Edits to a minibinder against HypA

The binder covered a surface of HypA made up of the N-terminal segment, a helix rich in lysine and arginine, and neighboring loops. The target, from Thermoplasmata, is a nickel metallochaperone for hydrogenase maturation, and the binder was a helical miniprotein of 87 residues. Every structure here, and every gain, loss or lack of change, was computed rather than measured.

Target sequence: MYRIPKEEEIRGVLYKVLRRHGSFSSLSKLRHAILEELKKINEEYTVSIKRTRIIAARAGFVKVDVKKKHGKKKFEKCPVCGGKLREIKNLSLLGKEVVVGYKCELCKYKGKIYEVPVRYSFHLTK

Starting binder: SEIEKALEEAERLAKQGKKREALEILKKKAKENPGQELLNNLVNDAEEYLDEPDFVIEDLEILLKHAKNDEMKRIIRHLMIIFGKGQ

Backbone model:
Amino acid sequence: MYRIPKEEEIRGVLYKVLRRHGSFSSLSKLRHAILEELKKINEEYTVSIKRTRIIAARAGFVKVDVKKKHGKKKFEKCPVCGGKLREIKNLSLLGKEVVVGYKCELCKYKGKIYEVPVRYSFHLTK
Amino acid sequence: SEIEKALEEAERLAKQGKKREALEILKKKAKENPGQELLNNLVNDAEEYLDEPDFVIEDLEILLKHAKNDEMKRIIRHLMIIFGKGQ
Repeated sequence: MYRIPKEEEIRGVLYKVLRRHGSFSSLSKLRHAILEELKKINEEYTVSIKRTRIIAARAGFVKVDVKKKHGKKKFEKCPVCGGKLREIKNLSLLGKEVVVGYKCELCKYKGKIYEVPVRYSFHLTK
Repeated sequence: SEIEKALEEAERLAKQGKKREALEILKKKAKENPGQELLNNLVNDAEEYLDEPDFVIEDLEILLKHAKNDEMKRIIRHLMIIFGKGQ
């Protein structure tokens, strides 16, 4: 019944909807707009929230802004693009190195150790 | 079927941590079966997401939930294991 489009089709639709709307204030709104356009190509097309986020974050023409809150959650991969995370370390008052945050090796995501993403917004880059 | 046999072998390789080898089997079968749209679309993007299977698992779950026949369900389940995080 449902079909999974190629990434290039999603990327093309992503560009189209960003050109039309300028920005999206949430991942859910972005996915909805993408789905509406995908179904014009093939009514059986679908895309998940997670795949939408990853493709948008890696597209090169999308700026992703992340709203964070205080929270305790361990990320094995970047919560924006799914890329590999690296530790950010600093010196404690006792002179030992401590992990204070993480940065993505692939995208521009940076977060403190007690920050959890709660909202994504998407903008067309210049 | 020949596609299912290839998926079983790729599944065995993926369970052994040999995801690159599993992908090569899928690529070969996608090339031999251009009409198999799901397989072809997945391998087209799999090189970018080789170590990041979680991004397609939710899409495959949507497809499994709405699959119309048992053959499609078997194919989707094999792909979920191949692209899944181990087990």

The binder met this surface with helices 3 and 4 and the loop between them. Each candidate was built on the reference, meaning the best design so far, and compared with it. The starting binder was the first reference.

Candidate 1 combined E58N and D59A in helix 4. Glu58 had rested against target Lys50, while Asp59 had touched target Ile4, Ser48 and Arg51 and hydrogen-bonded to the serine's side chain and backbone. The pair was predicted to impair binding. No reliable placement emerged, possibly because alanine cannot accept those hydrogen bonds, though the edits were not separated.

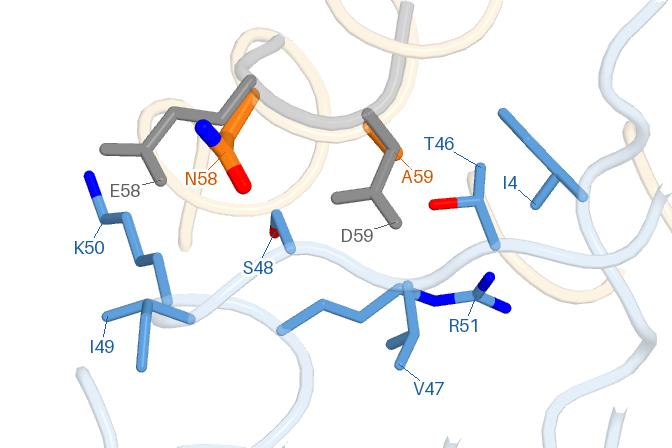
D59A and E58N overlaid on the earlier pose near target Ser48 and Lys50, with old side chains gray, new ones orange and target residues blue. These views use one predicted model apiece and draw its polar contacts as dashes; the description keeps to bonds found in a majority of the models.

Candidate 2 carried D45F in helix 3. Asp45 had formed a salt bridge with target Arg51 and a hydrogen bond to the backbone of target Glu7, close to that residue's negative charge. The calculation strongly favored the edit, and this became the reference. Phe45 packed against target Ile4, binder Tyr49 gained contact with target Arg51, and binder Asn41 lost contact with target Lys6. Removing a charge repulsion and covering a hydrophobic side chain probably outweighed the lost polar bonds.

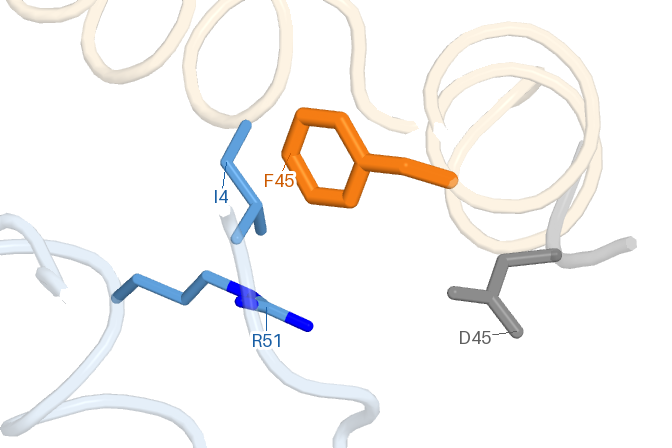
D45F beside target Ile4 and Arg51, with the old binder overlaid on the new pose.

Candidate 3 paired F45G with E58L, replacing side chains that lay against target Ile4 and Lys50, respectively. By the model it was much less likely to bind, and its position was uncertain. Glycine removes the ring and tends to loosen a helix, while leucine offers the lysine no opposite charge. Either could have been responsible.

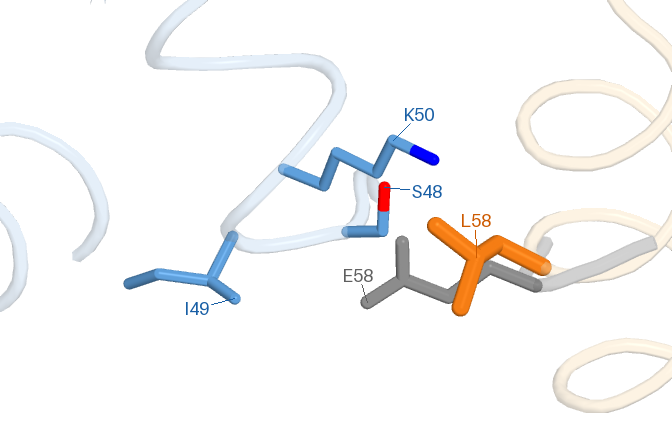
E58L overlaid on the earlier pose near target Ser48, Ile49 and Lys50.

Candidate 4 made the edit L79F in helix 5, where Leu79 had no persistent contact with the target. It was strongly disfavored by the calculation. No dependable pose resulted, and the contacts did not explain the loss.

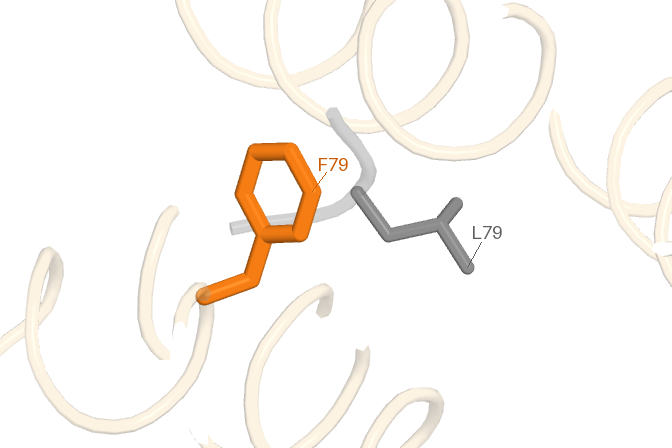
L79F overlaid on the earlier pose, with no target residue near enough to draw.

Candidate 5 joined E37Q in helix 3 to H66W in helix 4. Glu37 had made a salt bridge with target Arg3, and His66 had leaned on target Tyr2. Together the edits were predicted to be very harmful. The binder could not be placed with confidence, perhaps owing to the missing charge, the bulk of tryptophan, or both.

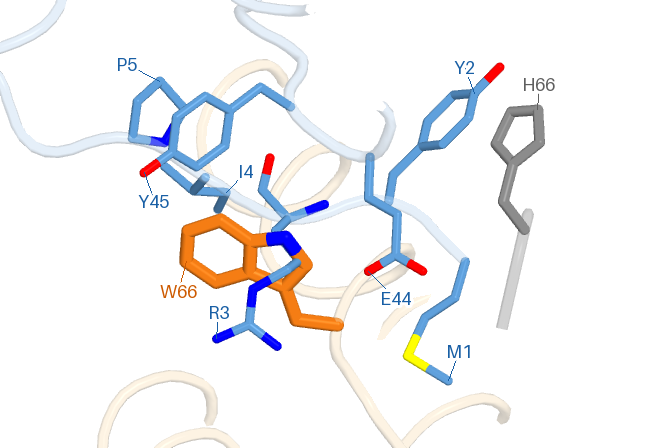
H66W overlaid on the earlier pose near target Met1, Tyr2 and Arg3.

Candidate 6 introduced V56P in the loop before helix 4, where Val56 had not consistently touched the target. A large impairment of binding was predicted, and the pose was unresolved. Proline restricts the backbone, which may have been awkward in this particular sequence background.

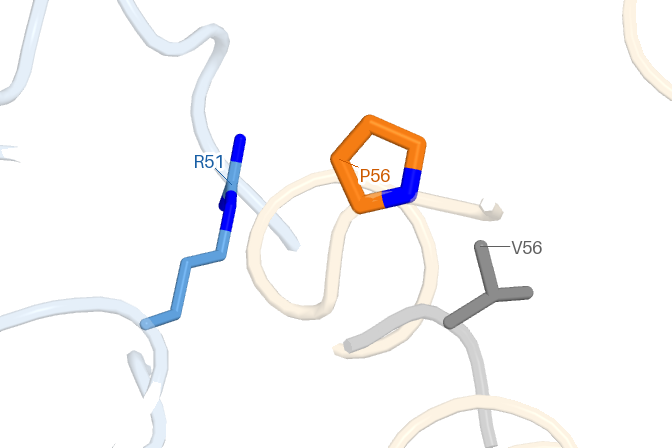
V56P overlaid on the earlier pose beside target Arg51.

Candidate 7 replaced two aromatic residues of helix 3 through F45L and Y49L. Phe45 had covered target Ile4, and Tyr49 had hydrogen-bonded to target Glu7 while lying against target Arg51. The calculation heavily disfavored the pair and gave no trustworthy arrangement. Leucine is hydrophobic but lacks a flat face and a hydroxyl, so hydrophobicity alone seemed insufficient at one or both positions.

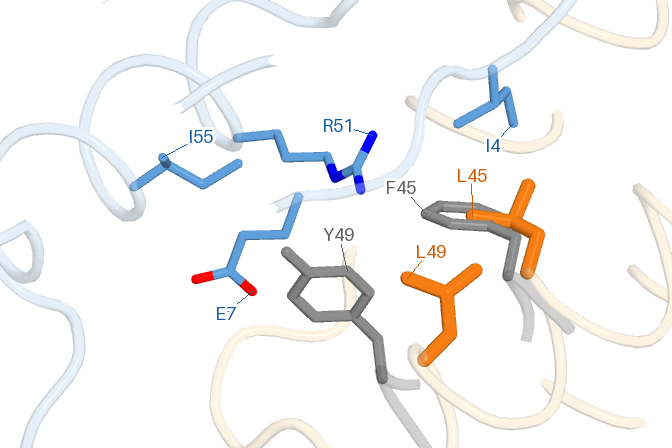
F45L and Y49L overlaid on the earlier pose near target Ile4, Glu7 and Arg51.

Candidate 8 placed D54W in the loop, where Asp54 had formed a salt bridge with target Lys50. The model made this design far less likely to bind. Trp54 touched target Lys50, Ile54, Lys77 and Gly82, and the binder shifted. The broader contact apparently did not repay the lost charge pair and the displacement.

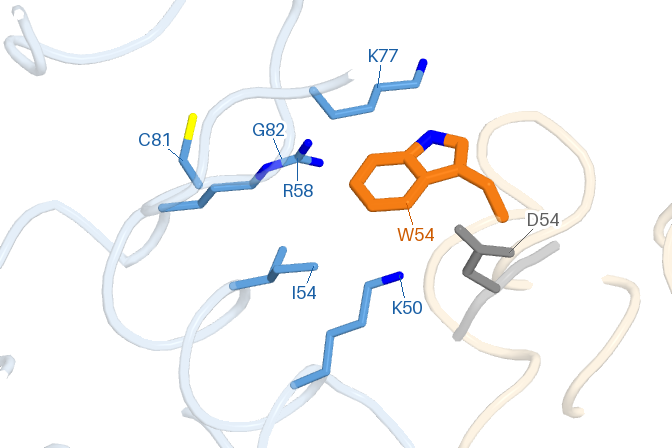
D54W among target Lys50, Ile54, Lys77 and Gly82.

Candidate 9 carried I62E in helix 4, where Ile62 had nestled against target Tyr2 and Ser48. The edit was predicted to impair binding severely. No convincing pose remained, plausibly because a carboxylate is costly to shield from water against an aromatic ring.

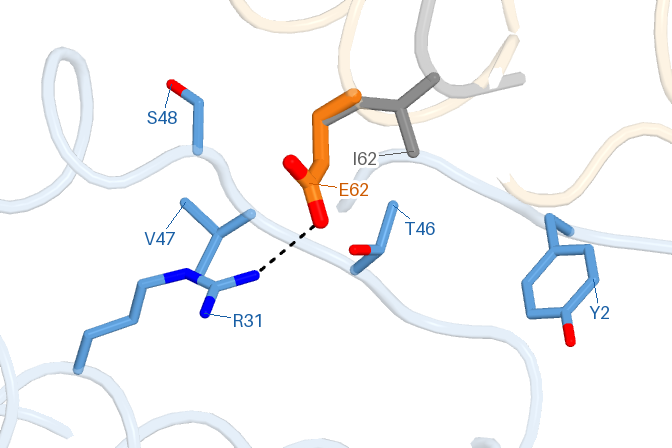
I62E near target Tyr2, Thr46 and Ser48.

Candidate 10 combined E58D and H66I, at positions that had contacted target Lys50 and Tyr2, respectively. It was strongly disfavored by the calculation, with an uncertain placement. Aspartate keeps the charge but shortens the reach, and isoleucine gives up a ring beside the tyrosine. Their shares of the loss could not be told apart.

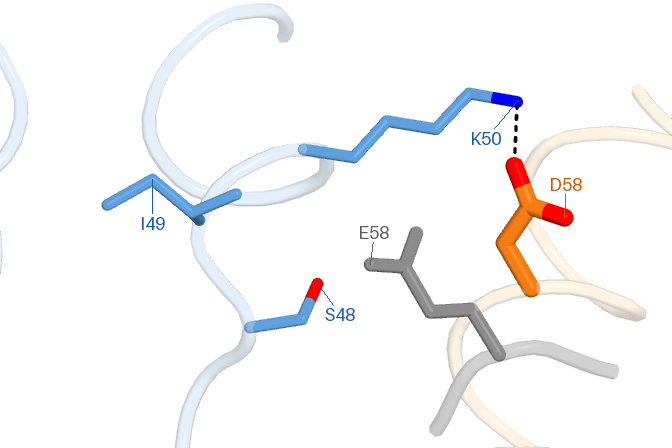
E58D near target Ser48, Ile49 and Lys50.

Candidate 11 made the loop edit E52Q, where Glu52 had formed a salt bridge with target Arg58. It was predicted to be harmless but no improvement, so the reference kept Glu52. Gln52 only grazed the arginine, suggesting that this salt bridge contributed little.

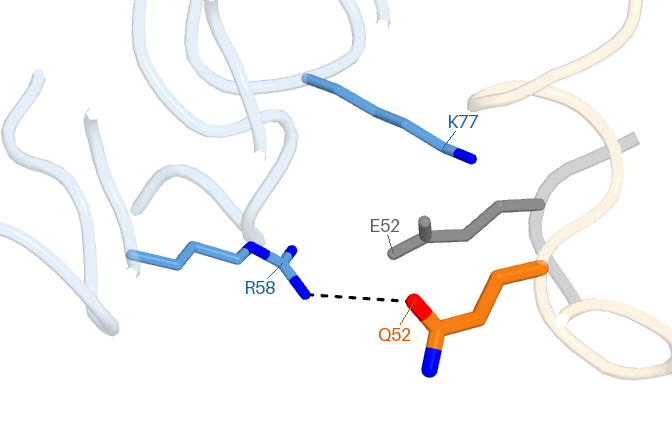
E52Q near target Arg58 and Lys77.

Candidate 12 brought together L63F and H66I in helix 4. Both old residues had touched target Tyr2, and Leu63 had also reached target Ile4. Binding was much less likely by the model, which found no clear pose. Phenylalanine may have crowded a close fit, or the histidine may have been missed.

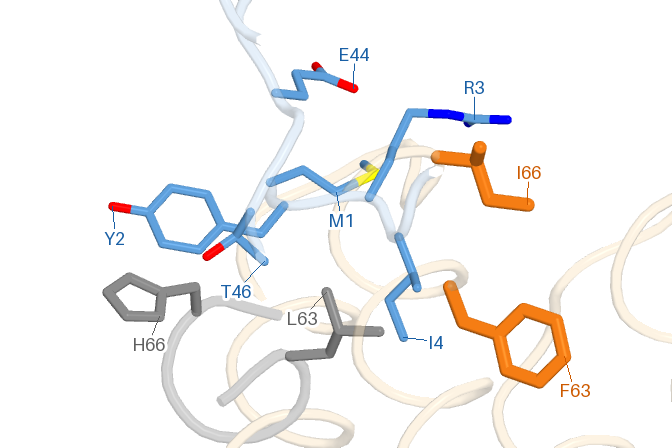
L63F and H66I overlaid on the earlier pose near target Tyr2 and Ile4.

Candidate 13 paired E52K with I62V. Glu52 had been the charge partner of target Arg58, and Ile62 had met target Tyr2 and Ser48. The calculation disfavored the combination. Lys52 put a positive charge near the arginine, while Val62 kept the tyrosine contact but lost the serine. Both repulsion and thinner packing could have contributed.

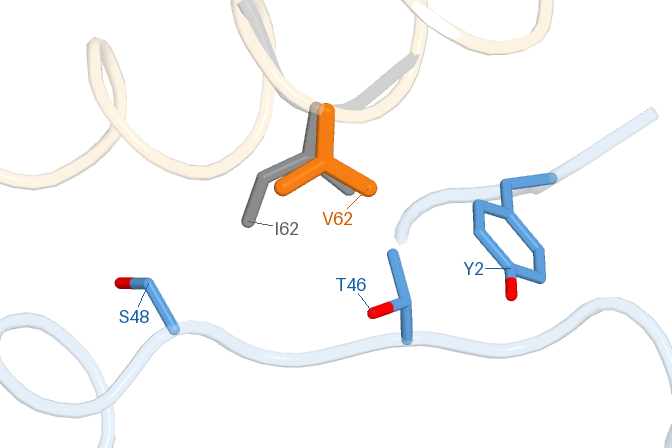
I62V near target Tyr2, Thr46 and Ser48.

Candidate 14 carried D54N and D59L. Asp54 had paired with target Lys50, and Asp59 had hydrogen-bonded to target Ser48 alongside target Ile4 and Arg51. The prediction was for a large loss of binding, with no secure placement. Removing two negative charges from a basic surface, along with the bonds to the serine, was a likely cause.

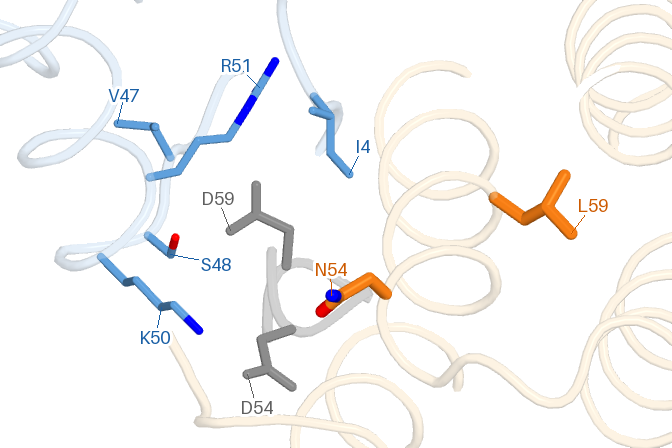
D59L and D54N overlaid on the earlier pose near target Ser48, Lys50 and Arg51.

Candidate 15 combined E58S and I62L, where Glu58 had lain along target Lys50 and Ile62 against target Tyr2 and Ser48. These edits were predicted to be very harmful, and the pose was poorly defined. Serine is short and uncharged, and leucine branches differently from isoleucine, so either contact may have suffered.

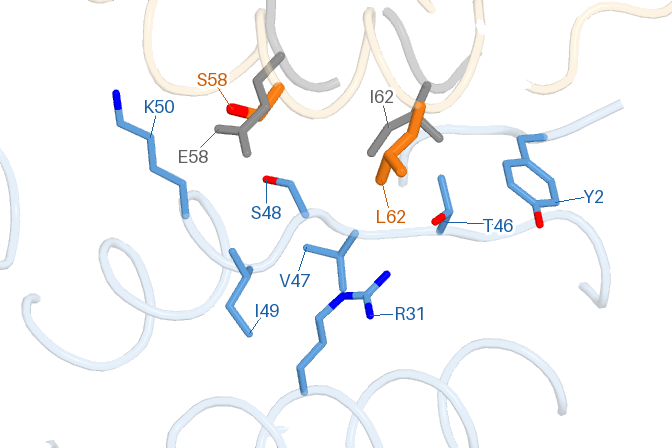
I62L and E58S near target Tyr2, Ser48 and Lys50.

Candidate 16 united V56P and L79F, at the loop and helix 5 positions whose old residues had no lasting target contact. The pair was predicted to improve binding greatly and became the reference. Pro56 packed against target Arg51, whereas Phe79 still made no regular contact. Binder Glu48 gained packing with target Glu7, binder Pro53 a backbone hydrogen bond to target Lys77, and binder Asp54 contact with target Gly82, while binder Phe55 left target Ile54.

Each edit had been strongly disfavored alone, so the benefit belonged to the combination. A stiffer loop and a larger side chain in helix 5 may have accommodated each other within the binder, but the contacts did not reveal what Phe79 did.

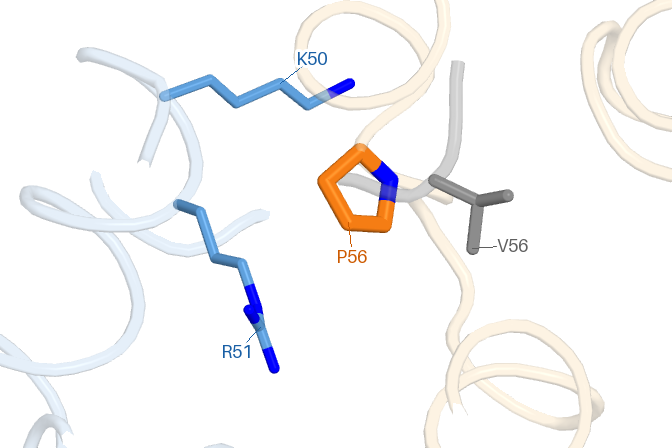
V56P near target Lys50 and Arg51, with the old binder overlaid on the new pose.

Candidate 17 introduced F55D in the loop, where the backbone of Phe55 had hydrogen-bonded to target Lys50. The calculation strongly disfavored it. Asp55 merely brushed target Lys50 and Lys77. Binder Asp54 gained contact with target Ile54, but target Glu7 lost its packing with binder Glu48 and its hydrogen bond from binder Tyr49. The phenyl ring may have supported a loop shape that also positioned helix 3.

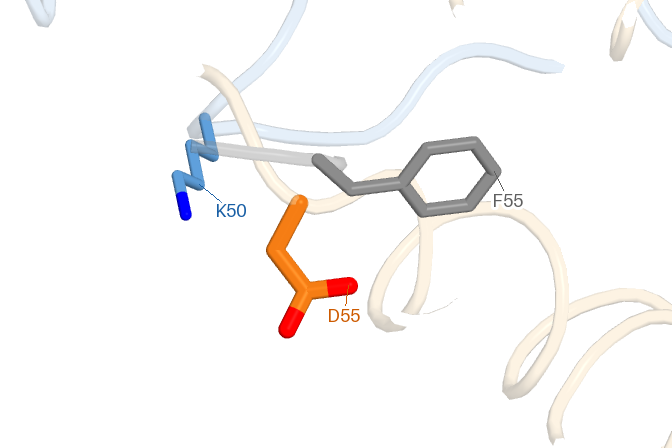
F55D beside target Lys50.

Candidate 18 carried the loop edits N33Y and E52P. Asn33 had no stable target contact, and Glu52 had formed its salt bridge with target Arg58. Predicted binding was essentially unchanged, and neither edit was kept. Tyr33 found no steady partner, Pro52 hardly reached the arginine, and binder Pro53 gained contact with target Gly83. The salt bridge again appeared dispensable.

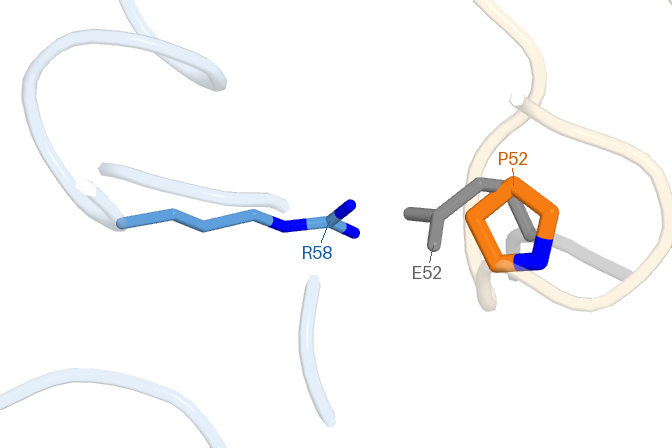
E52P beside target Arg58.

Candidate 19 made the edit E52Y at that same partner of target Arg58. By the model it was far less likely to bind, and no reliable pose was found. Since glutamine and proline had been tolerated, the lost charge was an unlikely explanation, and the large ring may instead have fitted poorly.

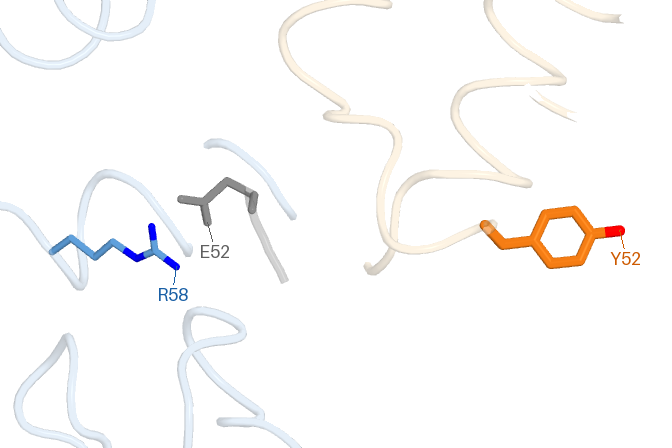
E52Y overlaid on the earlier pose beside target Arg58.

The best design overall was candidate 16, carrying D45F, V56P and L79F. The calculation strongly favored it over the start and modelled its interface with confidence.

Final binder: SEIEKALEEAERLAKQGKKREALEILKKKAKENPGQELLNNLVNFAEEYLDEPDFPIEDLEILLKHAKNDEMKRIIRHFMIIFGKGQ

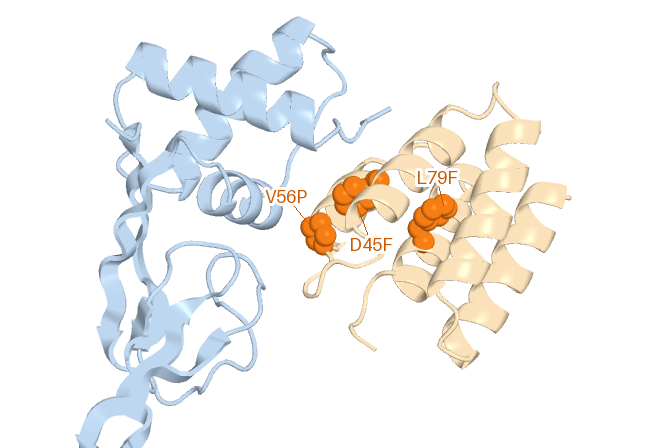
The final complex, with the target pale blue, the binder pale orange and the side chains changed by D45F, V56P and L79F as orange spheres.

The predictions favored a binder that covered the target's N-terminal segment with closely fitting, mostly hydrophobic side chains: Phe45 and Leu63 against target Ile4, and Ile62, Leu63 and His66 around target Tyr2. Binder Tyr49 supplied a ring against target Arg51 and a hydrogen bond to target Glu7. Over the basic patch they favored acids, with Asp54 and Glu58 paired to target Lys50 and Asp59 hydrogen-bonded to target Ser48. The evidence was most direct at binder positions 45, 54 and 62, because the others were edited only in pairs. In the loop, the predictions favored keeping Phe55 and adding Pro56 only together with Phe79 in helix 5.

Binder position 52 tolerated glutamine or proline, so its charge seemed optional. The choices to avoid, by the model, were an acid at 45, 55 or 62, tyrosine at 52, tryptophan at 54, removal of the acids facing target Ser48 and Lys50, and either V56P or L79F without the other.